A tyrosine at the start of a helix is the landmark of this site, with hydrophobic and charged side chains nearby. It belongs to a CheY-like receiver domain from Gammaproteobacteria, the target of a 71-residue minibinder. All structures and binding effects here come from computation rather than measurement.

Target sequence: MTQATDILIVEDDPASRRLLLDVLENAGYRCQAVDNGEEGVQLASELSPRAILMDIKLPGVSGLVAAGRIREAEARRRETATIRTVLIIGMSAHAMKNDLEIIDQAGFDHFITKPFSYRVLLRYLQENLPADGMGL

Starting binder: SRQAEELRRALEEVARLPPEERPEAGERLAERLYERMGDAVAAQQIEFFVEVGRFEDAREFFESYIEEVRR

Modelled complex:
């Protein structure tokens, strides 16, 4: 499977999923979205996206658990190949600043407090994940 | 309702603005929607559609949202 995906969105709220898809695709990112952590982990492996936007509170498998599983799978693949590290951005309803150690141990690279500004999100992504194809 | 009609008219007014005025106008419209409904995601969806000039999508979203809220 060689379909290119820049950003995988894992978000159980349909309105938030729609907003994220509209904003990010308008900015030139190729996106796919799922509504649960288990599919998020599966598609992270299948699609090898450049980044994952992951809601922390998800039904079933939480975003914290999902991120950990994605990092474990990434480490296993790195034993037999050179791969790029996926950028994992967590989304939470409350500030996680006081839990930085827990966030880092779960495998997140960055965190966004909901409700978020789509302009602030776009600025972060454009600085860290340019839409142009040079990024692999 | 009168509030929904006022917001609908505001959206139509914003739709006639030149592109450089859209970000501020969309932000103001989104603030009014948020003040009335308390829904930040919906407000931002409208703001985004206005900013990028997708006014038919904004109108359709608004009508669907109002219908959903009335249930």
């Amino acid at each position: 499977m060689t379909q290119a995906t820049d950003i995988l969105i894992v978000e159980d709220d349909p309105a938030s999923r729609r907003l994220l898809l509209d904003v990010l695709e308008n900015a030139g990112y190729r996106c796919q979205a799922v509504d649960n952590g288990e599919e998020g982990v599966q598609l992270a492996s299948e699609l090898s996206p450049r980044a994952i936007l992951m809601d922390i509170k998800l039904p079933g498998v939480s975003g914290l658990v999902a991120a950990g599983r994605i990092r474990e799978a990434e480490a296993r693949r790195r034993e037999t190949a050179t791969i790029r590290t996926v950028l994992i951005i967590g989304m939470s309803a409350h500030a996680m600043k006081n839990d930085l150690e827990i966030i880092d141990q779960a495998g997140f690279d960055h965190f966004i407090t909901k409700p978020f500004s789509y302009r602030v999100l776009l600025r972060y992504l454009q600085e860290n994940l340019p839409a142009d194809g040079m990024g692999l | 309702s009168r509030q929904a009609e006022e917001l609908r008219r505001a959206l139509e007014e914003v739709a006639r603005l030149p592109p450089e005025e859209r970000p501020e106008a969309g932000e103001r419209l989104a603030e009014r929607l948020y003040e009335r409904m308390g829904d930040a995601v919906a407000a931002q969806q409208i703001e985004f559609f206005v900013e990028v000039g997708r006014f038919e999508d904004a109108r359709e979203f608004f009508e669907s949202y109002i219908e959903e809220v009335r249930r």

The binder meets the target with helix 3. Edits are always to the binder, and each trial is compared with the working design, the best one so far.

## Trial 1: Along helix 3

Valine 41 becomes tryptophan, glutamine 45 threonine, glutamate 47 glutamine and glutamate 51 tryptophan. On the target, Val41 touches Ala15 and Leu19, Gln45 touches Leu19 and Asp22, and both glutamates reach Tyr118 and Arg119. Is this variant stronger, weaker or neutral?

Weaker, by prediction. Gln47 and Trp51 still meet Tyr118, but Trp41 leaves Leu19 and Thr45 only grazes it. Binder Glu27 picks up Arg119, perhaps too little to replace two salt bridges.

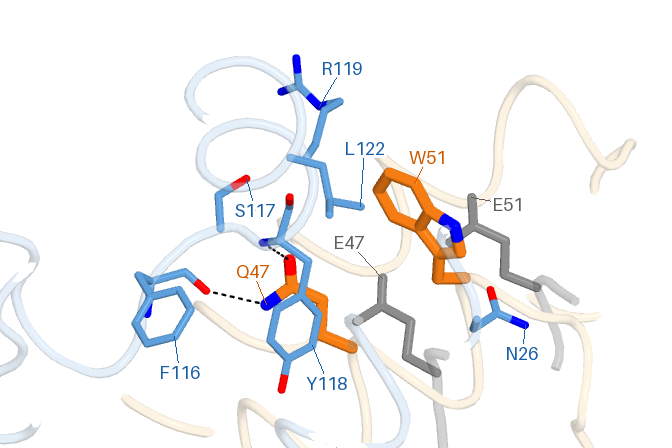
Glutamate 47 to glutamine and glutamate 51 to tryptophan near target Tyr118 and Arg119, with old side chains gray, new ones orange and target residues blue. Here and below, any dashes link polar atoms that lie close in one sampled model; the discussion ignores those that don't recur across predictions.

## Trial 2: A shorter amide

Gln44 rests on target Leu19 and Tyr118 and hydrogen-bonds to the backbone of Phe116 and Tyr118. What is expected from glutamine 44 to asparagine, with proline 19 to glycine and glutamate 63 to alanine away from the interface?

Probably diminished binding. Asn44 keeps the same contacts, so they do not explain the drop.

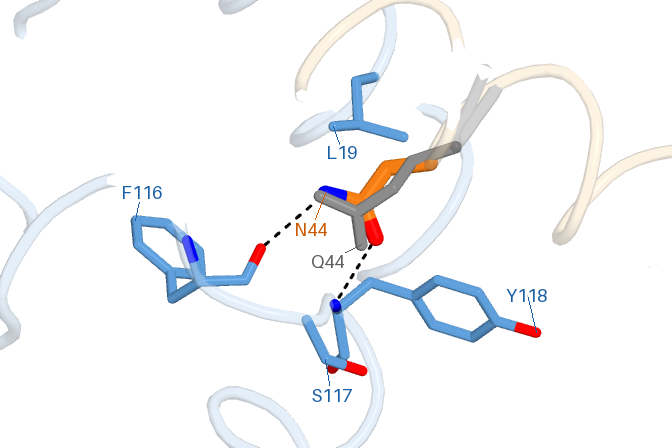
Glutamine 44 to asparagine, with target Leu19, Phe116 and Tyr118.

## Trial 3: A ring at 47

Glu47 lies against target Tyr118 and forms a salt bridge with Arg119. Should glutamate 47 to tyrosine be a priority?

No, predicted binding falls sharply, and no reliable complex emerges. This lone edit suggests that the spot needs the negative charge, cannot fit a ring, or both.

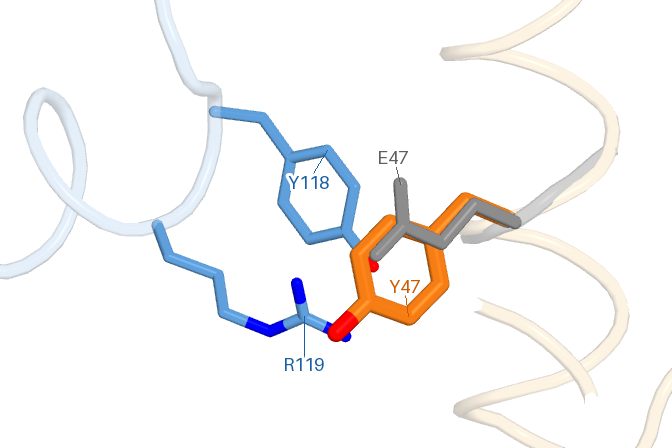
Glutamate 47 to tyrosine, laid onto the earlier pose beside target Tyr118 and Arg119.

## Trial 4: A charge reversal

Arg70, on helix 4, has no lasting target contact. Would arginine 70 to glutamate leave binding unaffected?

No, predicted binding rises, and Glu70 enters the working design. It makes no contact either, so the interface offers no explanation.

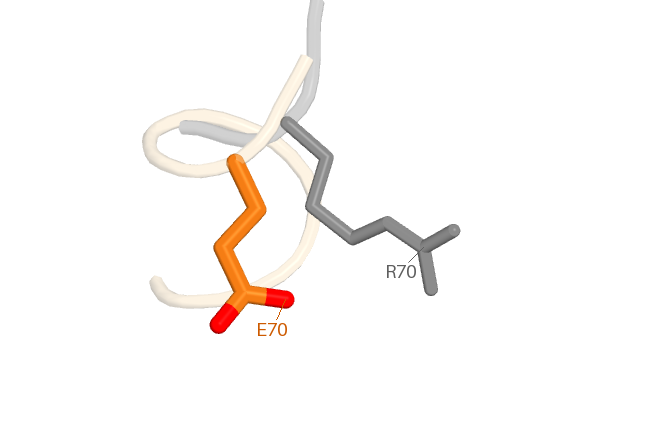
Arginine 70 to glutamate, with no target residue close enough to draw.

## Trial 5: Helix 3 and its loop

Glu47 and Glu51 pair with target Arg119, while Phe49 and the loop residue Arg54 brush Asp22. How do glutamate 47 to aspartate, phenylalanine 49 to tyrosine, glutamate 51 to methionine and arginine 54 to proline rate together?

They greatly reduce predicted affinity. Asp47 keeps its salt bridge and Tyr49 bonds to Asp22, but Met51 hardly engages and Pro54 loses touch. Binder Gln44 and Gln45 also lose hydrogen bonds, suggesting that the helix sits less well.

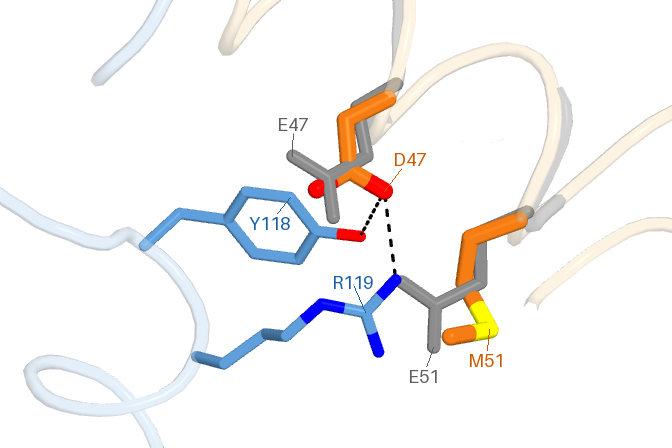
Glutamate 47 to aspartate and glutamate 51 to methionine, with target Tyr118 and Arg119.

## Trial 6: Across the binding face

Phe48 nestles among target Asp22, Val23, Asn26 and Tyr118. Val41 covers Ala15 and Leu19, Glu47 pairs with Arg119, and Glu27 grazes it. What should follow from glutamate 27 to asparagine, valine 41 to leucine, glutamate 47 to alanine and phenylalanine 48 to histidine?

Probably much weaker binding, with no dependable pose. Losing both a salt bridge and a hydrophobic ring is a plausible cause.

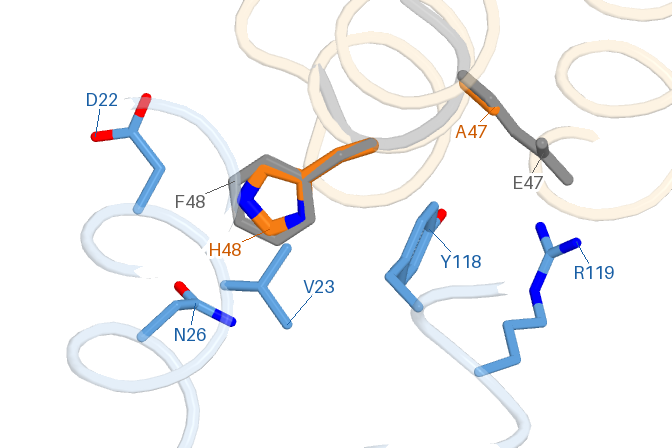
Phenylalanine 48 to histidine and glutamate 47 to alanine, laid onto the earlier pose by target Val23, Tyr118 and Arg119.

## Trial 7: Positions 27, 48 and 51

Glu27 and Glu51 face target Arg119, and Phe48 sits between Val23 and Tyr118. Is it worth making glutamate 27 to alanine, phenylalanine 48 to valine and glutamate 51 to lysine?

No, predicted binding drops steeply and the binder cannot be placed with confidence. Valine may be too small for the ring's space, though the charge changes could contribute.

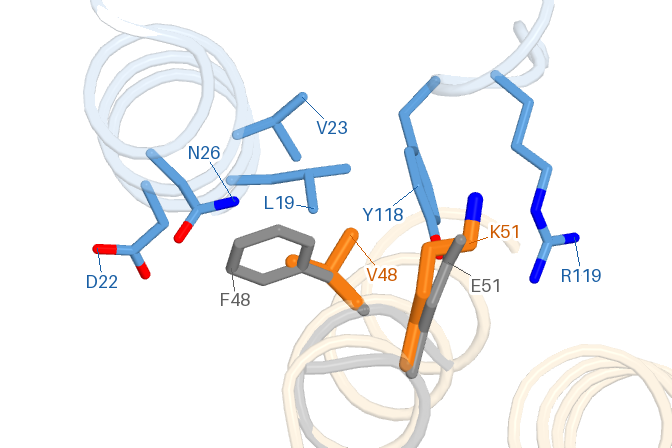
Phenylalanine 48 to valine and glutamate 51 to lysine, laid onto the earlier pose near target Val23, Tyr118 and Arg119.

## Trial 8: One more carbon

Val52 just reaches target Asn26. Is it true that valine 52 to leucine makes no difference?

No, modelled binding drops. Leu52 gets no better hold on Asn26, and binder Glu47 stops packing on Tyr118, so the added bulk seems to buy nothing.

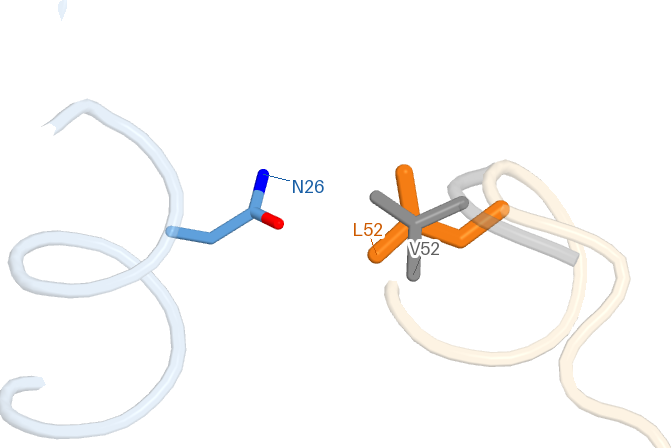
Valine 52 to leucine beside target Asn26.

## Trial 9: Four interface positions

Val41 and Gln45 meet target Leu19, while Phe48 and Glu51 meet Tyr118. Do valine 41 to leucine, glutamine 45 to tyrosine, phenylalanine 48 to histidine and glutamate 51 to leucine enhance or reduce affinity?

They reduce predicted affinity greatly, leaving no trustworthy pose. Replacing Phe48 again accompanies a lost complex, but never as the only edit.

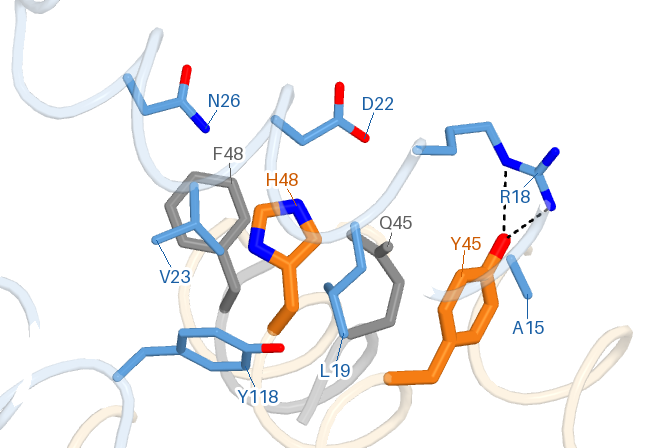
Phenylalanine 48 to histidine and glutamine 45 to tyrosine, with target Leu19, Asp22, Val23 and Tyr118.

## Trial 10: Threonine and two glycines

Val41 touches target Ala15 and Leu19, whereas Ala42 and Ile66 have no steady contact. What is the likely effect of valine 41 to threonine, alanine 42 to glycine and isoleucine 66 to glycine?

A large predicted loss. Thr41 keeps both contacts but brings a hydroxyl to a nonpolar patch, and the glycines may destabilize helices 3 and 4.

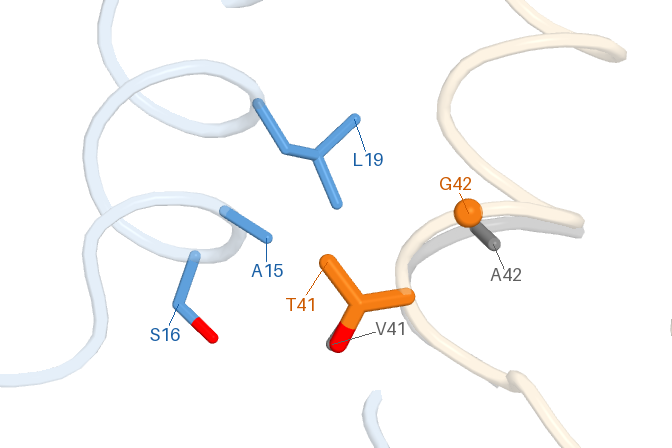
Valine 41 to threonine and alanine 42 to glycine, near target Ala15 and Leu19.

## Trial 11: Two hydroxyls and a leucine

Ala40 rests on target Pro115, Gln45 hydrogen-bonds to Asp22 and the Leu19 backbone, and Val52 skims Asn26. Do alanine 40 to serine, glutamine 45 to leucine and valine 52 to threonine deserve priority?

No, computed binding falls. Leu45 trades the hydrogen bonds for packing on Ala15, Arg18 and Leu19, while Ser40 and Thr52 add polarity without new bonds. Binder Arg54 also nears target Arg18, a possible repulsion. No single edit can be blamed.

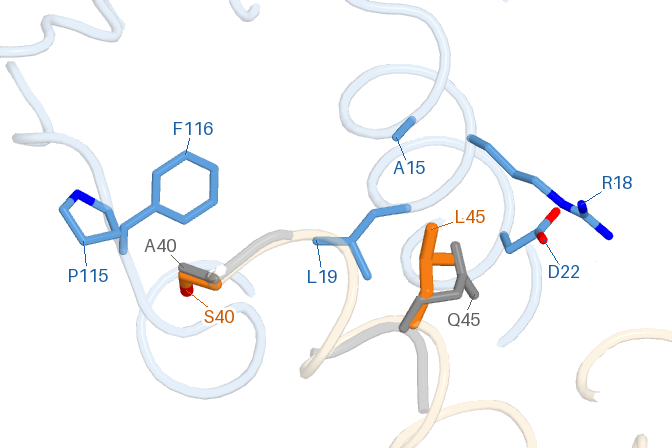
Glutamine 45 to leucine and alanine 40 to serine, with target Ala15, Arg18, Leu19 and Pro115.

## Trial 12: Positions 45, 49 and 52

Gln45 bonds to target Leu19 and Asp22, Phe49 grazes Arg18 and Asp22, and Val52 grazes Asn26. Would glutamine 45 to leucine, phenylalanine 49 to tyrosine and valine 52 to isoleucine leave binding as it is?

No, predicted binding rises, and all three are carried forward. Leu45 covers Ala15, Arg18 and Leu19, Tyr49 hydrogen-bonds to Arg18 and Asp22, and Ile52 settles against Asn26. Binder Glu60 and Phe61 also engage Arg18. Leu45 and Tyr49 each appeared in a weaker variant, so the combination may matter, with tyrosine perhaps replacing the bond that glutamine made to Asp22.

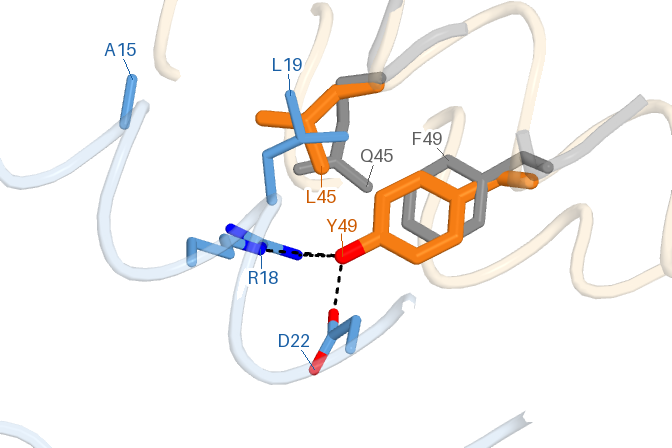
Glutamine 45 to leucine and phenylalanine 49 to tyrosine, with target Ala15, Arg18, Leu19 and Asp22.

## Trial 13: Arginine at 51

Glu51 bonds to target Tyr118 and pairs with Arg119. Where does glutamate 51 to arginine fall, alongside glutamine 3 to alanine, valine 14 to alanine and tyrosine 65 to phenylalanine outside the interface?

The set enhances predicted affinity and joins the working design. Arg51 puts a like charge near Arg119, but binder Glu27 now pairs with that arginine and Glu47 hydrogen-bonds to Tyr118. These may compensate, or the other edits may supply the gain.

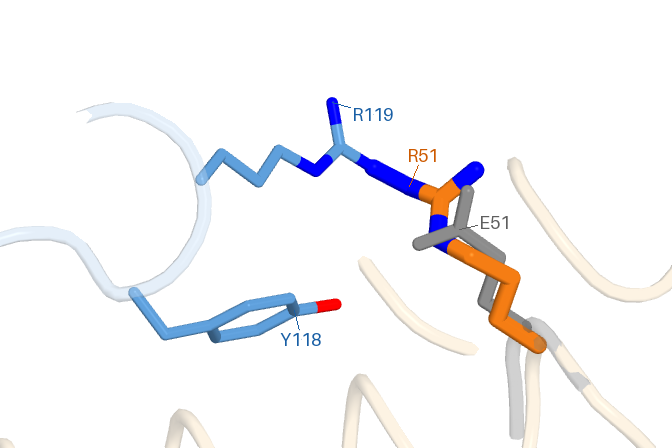
Glutamate 51 to arginine beside target Tyr118 and Arg119.

## Trial 14: Trading polarity

Gln44 bonds to the target backbone, Leu45 covers Ala15, Arg18 and Leu19, and Phe61 leans on Arg18. What is expected of glutamine 44 to isoleucine, leucine 45 to histidine and phenylalanine 61 to glutamine?

Probably far poorer binding. Ile44 still packs, but its side chain cannot hydrogen-bond. His45 gains Asp22 and loses Ala15, Gln61 lets go, and the Glu47 salt bridge disappears. The loss is likely shared.

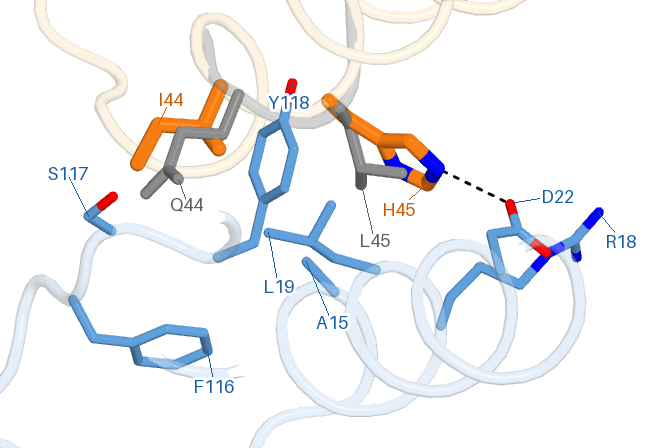
Glutamine 44 to isoleucine and leucine 45 to histidine, with target Leu19, Asp22, Phe116 and Tyr118.

## Trial 15: Around target Arg18

Leu45 and Phe61 both contact target Arg18, and Arg54 now forms a salt bridge with Asp22. Should leucine 45 to lysine, arginine 54 to alanine and phenylalanine 61 to leucine be pursued?

No, predicted binding falls heavily, with no credible pose. Lysine may repel Arg18, and alanine cannot keep the salt bridge.

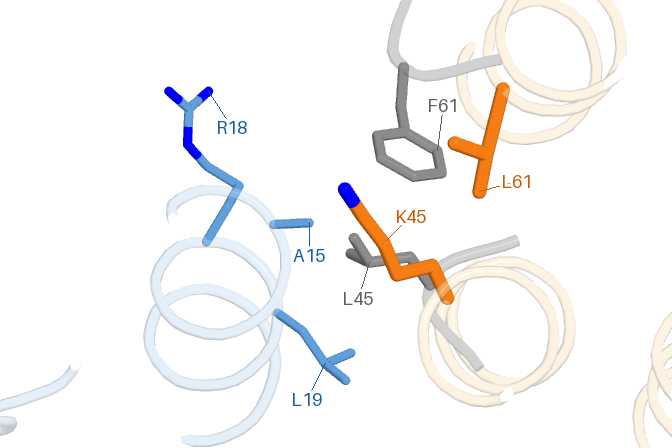
Leucine 45 to lysine and phenylalanine 61 to leucine, with target Ala15, Arg18 and Leu19.

## Trial 16: Histidine in the loop

Arg54 pairs with target Asp22. Is arginine 54 to histidine a neutral edit?

No, modelled binding drops. Shorter and mostly uncharged, His54 makes no steady contact, which suggests that the salt bridge contributes. Binder Leu45 also slips off Ala15.

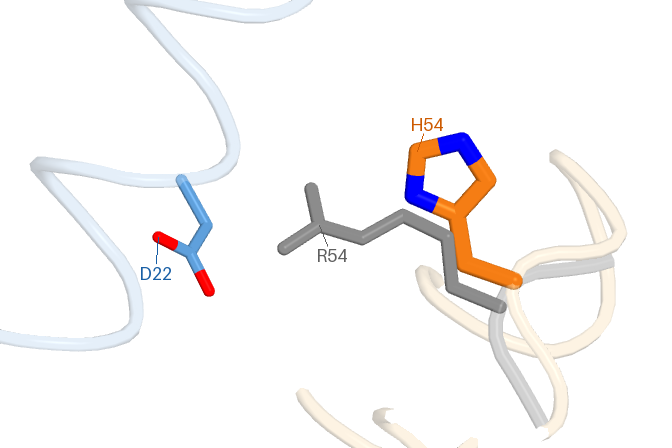
Arginine 54 to histidine near target Asp22.

## What the target asks of a binder

The best design comes from trial 13 and includes the edits of trials 4 and 12. It is predicted to bind far better than the start, with a confidently modelled interface.

Final binder: SRAAEELRRALEEAARLPPEERPEAGERLAERLYERMGDAVAAQLIEFYVRIGRFEDAREFFESFIEEVER

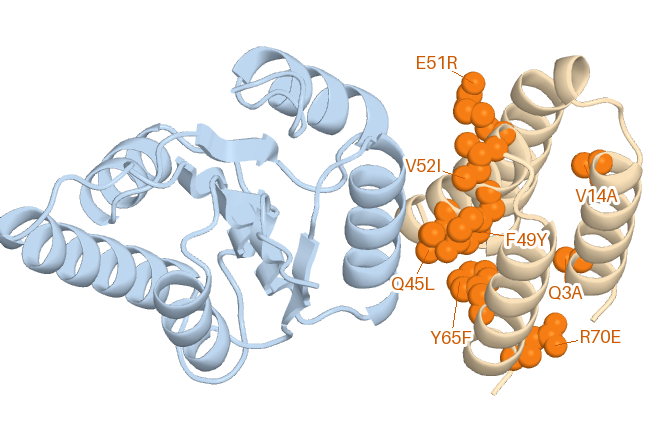
The final complex, with the target pale blue, the binder pale orange and side chains that differ from the start as orange spheres.

The predictions favor a nonpolar core on helix 3, with Val41 and Leu45 over target Ala15 and Leu19, and Phe48 between Val23 and Tyr118. Beside it, the amide of Gln44 bonds to the backbone of target Phe116 and Tyr118. Much of this evidence comes from combined edits.

Around the core, they favor complementary polar groups. Binder Glu47 and Glu27 meet target Arg119, Arg54 meets Asp22, and Glu60 and Phe61 meet Arg18. The binder's Tyr49 links Arg18 and Asp22, while position 51 need not be acidic.

Single edits argue against tyrosine at 47, leucine at 52 and histidine at 54. More tentatively, the predictions discourage replacing Phe48 or Gln44, putting lysine at 45, and adding glycines to the helices.